Designing a nanobody against a DUF1499 domain-containing protein

The target, from Oleidesulfovibrio alaskensis: MATLPAGGNCTSVKGGLMVSPRRILTFILLMAAATACSAAPPQESSMLPQCPDRPNCVSSLQQGTSHAVPPMALHGTTEAAMETAEQILRQMGAASVSKTENGIHAVFRSRIFGFKDDMHIVADSSQGLLHIRSASRTGYYDFGVNRRRALDFAARYADATRRP

The starting nanobody (both chains are numbered sequentially): QVQLQESGGGLVQAGGSLRLSCAASGRTSSITNMGWFRQAPGKEREFVAAVDFTLDKTYNADSVKGRFTISRDNAKNTVSLQMNSLKPEDTAVYYCAAITYSARTREFTAYWGQGTQVTVSS

Co-folded model of the target and the binder:
Amino acid sequence: MATLPAGGNCTSVKGGLMVSPRRILTFILLMAAATACSAAPPQESSMLPQCPDRPNCVSSLQQGTSHAVPPMALHGTTEAAMETAEQILRQMGAASVSKTENGIHAVFRSRIFGFKDDMHIVADSSQGLLHIRSASRTGYYDFGVNRRRALDFAARYADATRRP
Amino acid sequence: QVQLQESGGGLVQAGGSLRLSCAASGRTSSITNMGWFRQAPGKEREFVAAVDFTLDKTYNADSVKGRFTISRDNAKNTVSLQMNSLKPEDTAVYYCAAITYSARTREFTAYWGQGTQVTVSS
Repeated sequence: MATLPAGGNCTSVKGGLMVSPRRILTFILLMAAATACSAAPPQESSMLPQCPDRPNCVSSLQQGTSHAVPPMALHGTTEAAMETAEQILRQMGAASVSKTENGIHAVFRSRIFGFKDDMHIVADSSQGLLHIRSASRTGYYDFGVNRRRALDFAARYADATRRP
Repeated sequence: QVQLQESGGGLVQAGGSLRLSCAASGRTSSITNMGWFRQAPGKEREFVAAVDFTLDKTYNADSVKGRFTISRDNAKNTVSLQMNSLKPEDTAVYYCAAITYSARTREFTAYWGQGTQVTVSS
């Protein structure tokens, strides 16, 4: 069961009064501001937890910070994206993969340090995006492993969803 | 294959200083990071300091910030750890590590030295 309400909870209220969301999420940089005017979905913290102040965590929901990685474009349905993500995560050697309706969680074990790293990917179908967070459970510095792993996932996802 | 050789350990009085060195040899062109870990008796190995060769940036564990400085030799795959204001709690075997990344296989690999003992007496 997906624990992150993808927002169905806030949308339409009375005709989408666009009062506050823009001031909070203007960081979008490439999102057309008009499309970012839905009010309920700015619950970015409910989609994925924020990175702590440590260099062993990256997140696509923390743009403008040292934690930032780009989000991915969602291709097809959320269900298809989660199935594709599961295949990719297993190919990347995840020790476990758990899928929900709009999210997926993988655990990686580094043979190098024995650390467990968590990767979370969630769909934001209202924005057409997949968001990603990759972080070590312990320690301070991960030698760039979480960033590289997030970028590797994104490259594989782009490859897997490219049309002929 | 990367091989690492540590040097510079020894016995020192509390408040003193030591400088550790680690030289990498072999297939060093894919090294992306080098750094130091330490392991005291009965404890797990813990991170001390590292240099990210790609970002040209250093990182230190909180327990050694302000006292230890890691640096990289410009022309070599050698890192040094200057350890000042040493405390008995810094007593450990210090291990050099080098991390390589292969774009072809998309895999990280760690290489470890054999360790050098640092003993800080009170």

Every structure and outcome here comes from computation, and none has been measured in an assay.

Trial 1. Is a binder with Y59→M, Y101→Q, F108→E and T109→I predicted to bind more tightly or more loosely than the reference, here the starting design? Result: Far more loosely. In CDR3, E108 forms a salt bridge with target R148 but gives up F108's packing on V145, and Q101 only grazes R148. In CDR2, M59 loses target Y140, while position 109 makes no steady contact either way. The new charge pair apparently cannot make up for the lost aromatic packing.

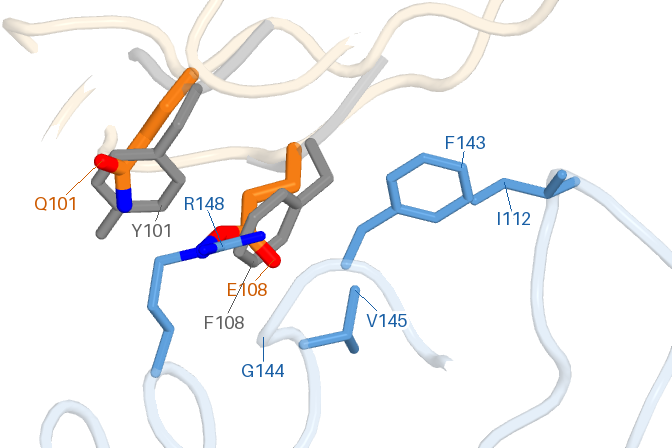
F108→E and Y101→Q near target V145 and R148, with old side chains in gray, new ones in orange and target residues in blue. These views use one predicted model apiece and draw its polar contacts as dashes; the description keeps to bonds found in a majority of the models.

Trial 2. In what direction, if any, would I99→D, R106→P, F108→L and T109→I move predicted binding? Result: Sharply downward. The variant has no reliable pose, so only the old contacts offer clues. Binder I99 rests on target I112 and F143, a hydrophobic patch likely to disfavor aspartate, and proline cannot reproduce R106's salt bridge with target D152.

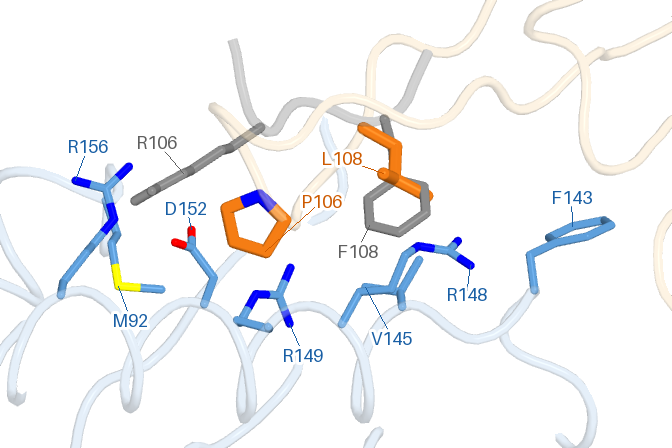
F108→L and R106→P near target V145, R148 and D152.

Trial 3. Are N33→F, Y101→E, R106→K and F108→W worth making? Result: Probably not; a large fall in binding is predicted. The binder cannot be placed with confidence. In the reference, N33 in CDR1 hydrogen-bonds to target Y141 and the backbone of F143. A phenylalanine side chain can make neither bond, though any of the four mutations could contribute.

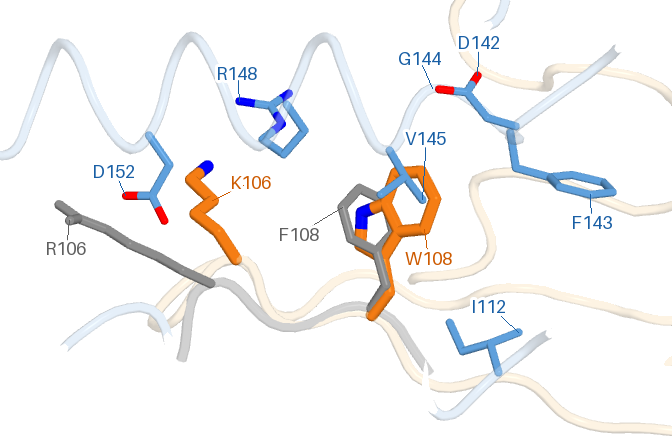
F108→W and R106→K, laid onto the reference pose, near target V145, R148 and D152.

Trial 4. Could N33→A, R106→D, F108→A and A110→N boost binding? Result: No, they are predicted to reduce it greatly. The pose shifts. A33 still touches target Y141 and F143 but makes no hydrogen bonds, and A108 loses V145 and R148. D106 sets a negative charge beside target D152, so an attraction probably becomes a repulsion. N110 keeps the contact with target I112.

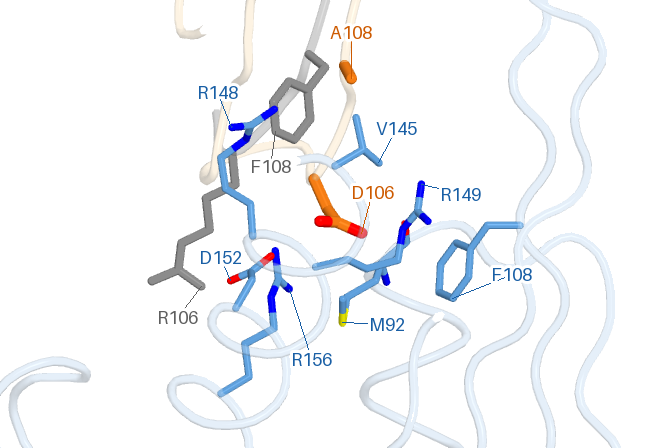
R106→D and F108→A near target V145, R148 and D152.

Trial 5. What happens to binding with L55→I, I99→V, T100→V and R106→T? Result: It is predicted to improve greatly, and this variant becomes the reference. The pose shifts, and I55 in CDR2 packs on target S66 and R147, where leucine had no steady contact. T106 gives up the salt bridge with target D152 but escapes the like charge of R156, settling against M92 and hydrogen-bonding to its backbone. Binder Y101 now hydrogen-bonds to D152. V99 keeps target I112 and F143, and V100 makes no steady contact. The gain may come from the new fit as a whole, since no mutation is tested alone.

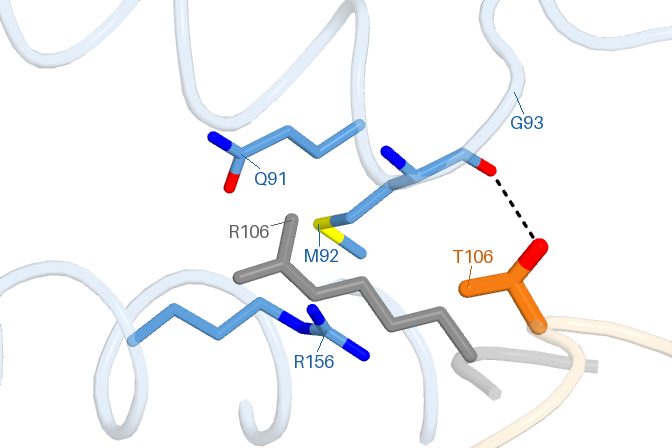
R106→T near target Q91, M92 and R156, with the earlier binder laid onto the new pose.

Trial 6. Does a variant with N33→H and A103→P retain less affinity than the reference? Result: Yes, far less is predicted. H33 keeps asparagine's hydrogen bonds and packing, but P103 in CDR3 loses A103's backbone hydrogen bond to target R156. The pose shifts, and binder I55 and K57 both leave target S66. Preserving local contacts seems insufficient when others slip.

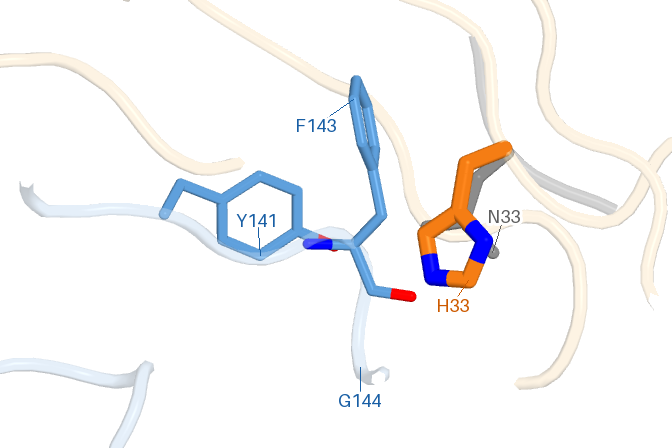
N33→H near target Y141 and F143, with the earlier binder laid onto the new pose.

Trial 7. Would N33→P and Y101→G make predicted binding tighter or looser? Result: Much looser. P33 packs on target Y141 and F143 without hydrogen-bonding to them. Glycine has no side chain to replace Y101's packing on target R148 and D152 or its bond to D152. In the shifted pose, binder T32 gains a hydrogen bond to R148, apparently too little compensation.

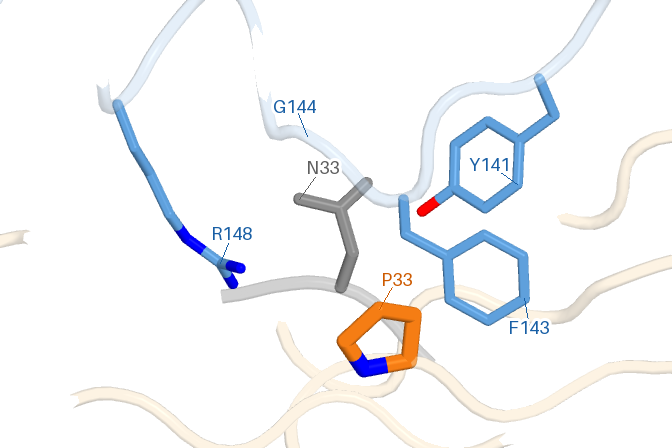
N33→P near target Y141, F143 and R148.

Trial 8. Which way, if at all, would Y59→L and A103→P move predicted binding? Result: Downward. L59 still packs on target P55 and Y141, and this time P103 keeps the backbone bond to target R156. The mutated residues' contacts therefore do not explain the drop. Elsewhere, binder N33 loses its packing on Y141, and I55 and K57 lose target S66, which may matter more.

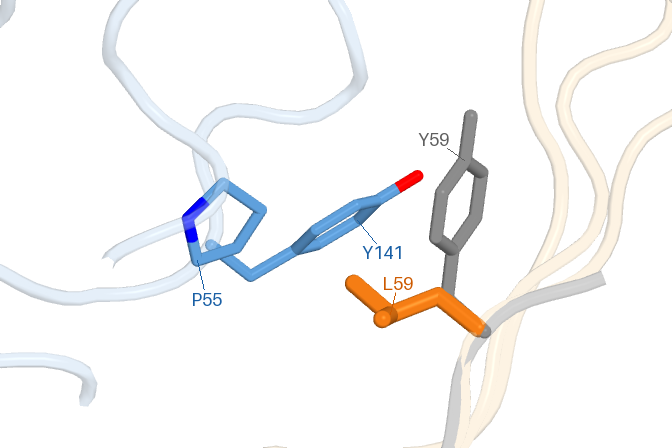
Y59→L near target P55 and Y141, with the earlier binder laid onto the new pose.

Trial 9. Is it worth trying I55→L and F108→V? Result: Probably not; binding is predicted to fall steeply. The pose shifts, and the restored leucine loses target S66 and R147. V108 touches target I112 and V145 but no longer reaches R148 or R149. Both swaps remain hydrophobic, which suggests that shape and reach matter at one or both sites.

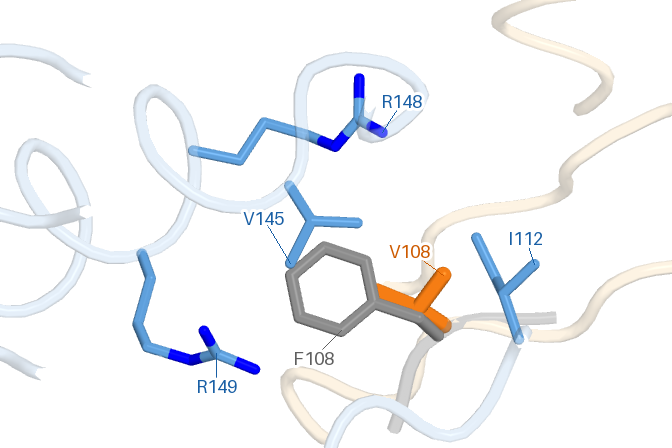
F108→V near target I112, V145, R148 and R149.

Trial 10. Could N33→W and A98→Y strengthen binding? Result: No, a large loss is predicted. No dependable pose emerges. In the reference, binder N33 fits against target Y141 and F143, and A98 in CDR3 just brushes F143. Two large rings may crowd that space.

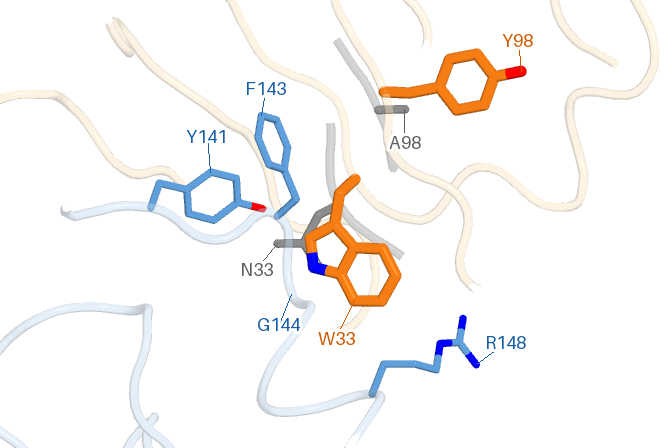
N33→W and A98→Y near target Y141 and F143.

Trial 11. What becomes of binding with N33→M and Y101→R? Result: It is predicted to get much weaker. The pose is too uncertain to read. Methionine is a poor substitute for N33's hydrogen-bonding amide. Arginine at 101 might pair with target D152, but it would also bring positive charge close to R148.

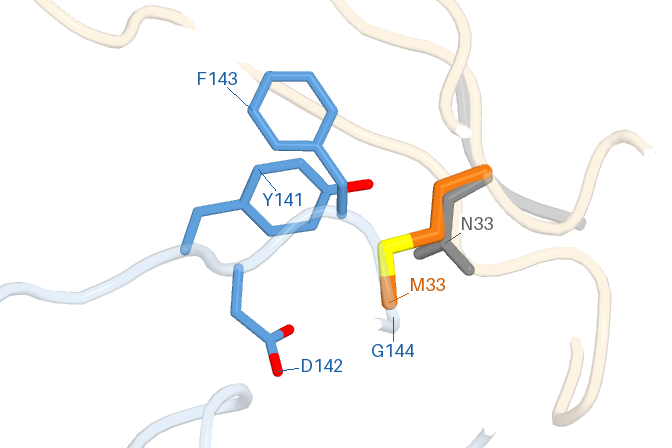
N33→M, laid onto the reference pose, near target Y141 and F143.

Trial 12. Does the variant with N33→L and V51→F hold less affinity than the reference? Result: Yes, it is predicted to hold much less. Again the binder has no trustworthy placement. Leucine is close to asparagine in size but cannot form its side-chain hydrogen bonds. V51 in CDR2 hardly meets target Y141, so phenylalanine there might instead disturb the binder's own packing.

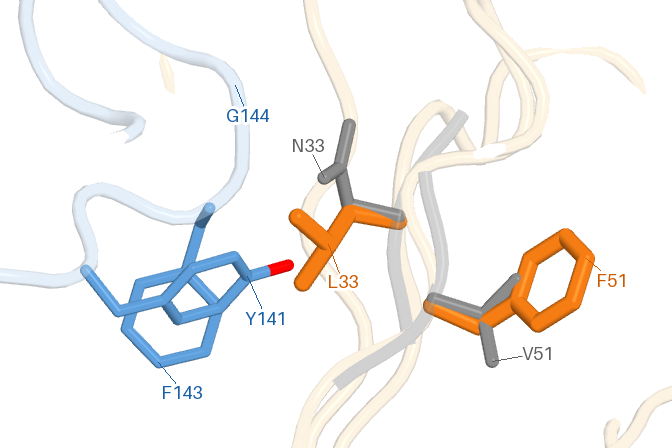
N33→L and V51→F, laid onto the reference pose, near target Y141 and F143.

Trial 13. With Y59→E, V99→S, Y101→V and E107→R, is the binder predicted to hold more tightly or more loosely? Result: Far more loosely. E59 adds a hydrogen bond to target Y140, but S99 loses I112, and V101 loses D152 and scarcely reaches R148. In CDR3, R107 replaces E107's salt bridge to target R111 with two neighboring positive charges. These losses plausibly outweigh the new bond.

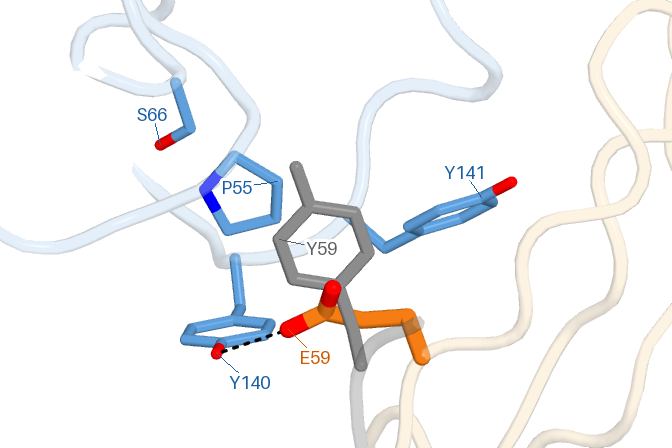
Y59→E near target P55, Y140 and Y141.

Trial 14. In what direction would A50→W and A103→E push predicted binding? Result: Steeply downward. W50 in CDR2 packs on target F143 instead of Y141, the pose shifts, and binder N33 loses its hold on Y141. E103 keeps the backbone bond to target R156 but brings a like charge near D152. Crowding and repulsion are both plausible causes.

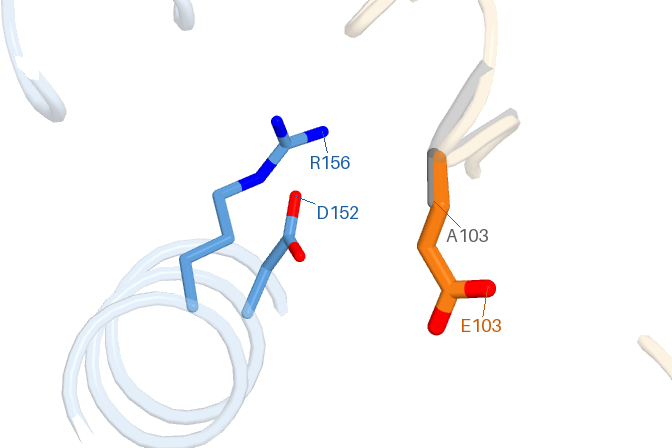
A103→E near target D152 and R156.

Trial 15. Are T32→D and K57→Y worthwhile? Result: Probably, yes. A gain in binding is predicted, and this variant becomes the reference. T32 in CDR1 only grazed target F143, whereas D32 forms a salt bridge with R148. Y57 in CDR2 packs on target S66, as lysine did. Both mutations make the binder less positive, which may suit this arginine-rich surface. Binder F108 also gains target I112, although N33 loses its bond to the F143 backbone and Y59 leaves Y141.

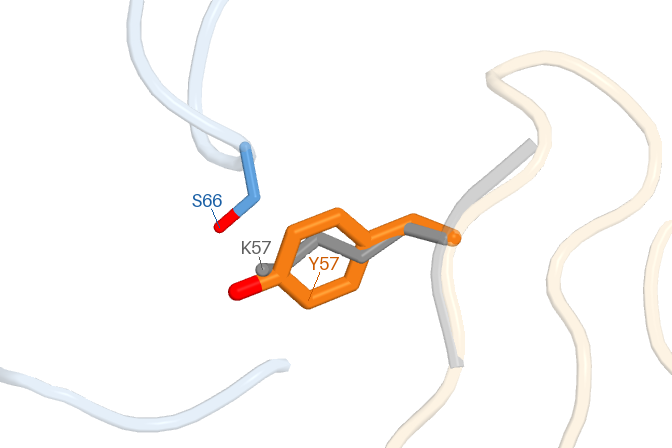
K57→Y near target S66, with the earlier binder laid onto the new pose.

Trial 16. Could I55→F and Y57→F boost binding? Result: No, they are predicted to reduce it. The pose shifts, and both residues leave target S66. F55 packs on target R147 and L151, and F57 also moves onto R147. Binder D52 loses its salt bridge with that arginine, perhaps displaced by the rings. Hydrogen bonds gained by binder N33 and T54 apparently do not compensate.

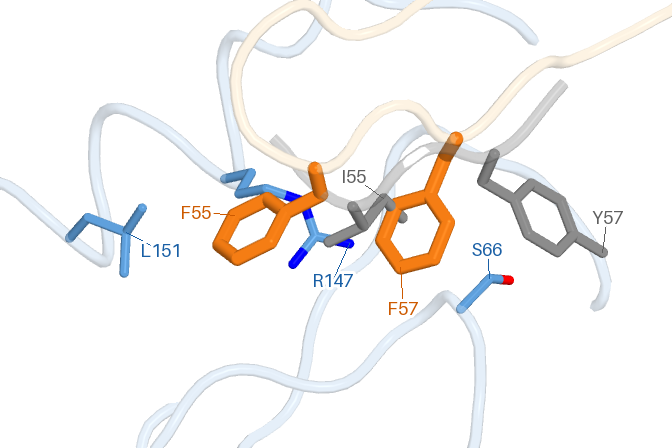
I55→F and Y57→F near target S66, R147 and L151.

The best design is the trial 15 variant, which carries T32→D, L55→I, K57→Y, I99→V, T100→V and R106→T. It has a confidently modelled interface and is predicted to bind far better than the starting design.

Its sequence: QVQLQESGGGLVQAGGSLRLSCAASGRTSSIDNMGWFRQAPGKEREFVAAVDFTIDYTYNADSVKGRFTISRDNAKNTVSLQMNSLKPEDTAVYYCAAVVYSARTTEFTAYWGQGTQVTVSS

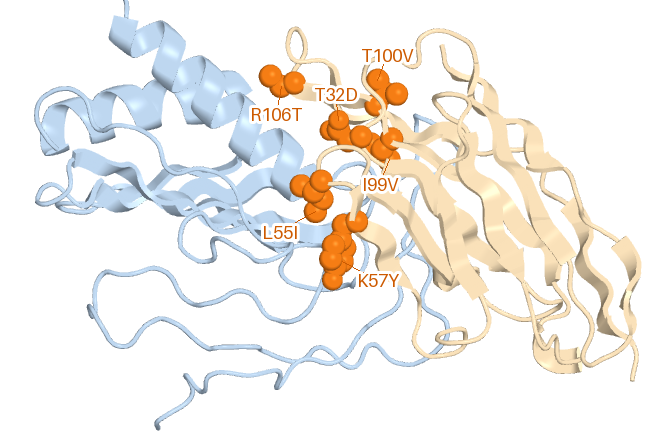
The whole final complex, with the target in pale blue, the binder in pale orange and side chains that differ from the start as orange spheres.

What does this target want from a binder? Mutations were always made in groups, so preferences at single positions are inferences. Around the target's loop residues I112, Y140, Y141 and F143, the predictions favor hydrophobic packing from binder F37, F47, A50, A97, V99 and A110, together with a small hydrogen-bonding side chain at 33. Every variant that replaces N33 fares much worse.

Against the target's helical stretch from V145 to R156, they favor aromatics at binder 101 and 108, with tyrosine's hydroxyl available to D152, and alanine at 103, whose backbone bonds to R156. Acidic binder residues D32, D52 and E107 pair with target R148, R147 and R111, respectively. Binder I55 and Y57 cover target S66, Y59 rests on P55, and the small, polar T106 meets M92.

The predictions argue against bulky residues at binder 33, 50 and 55, polar ones at 99, and giving up the rings at 101 or 108, even for a salt bridge. They also disfavor negative charge beside target D152 and positive charge beside R111.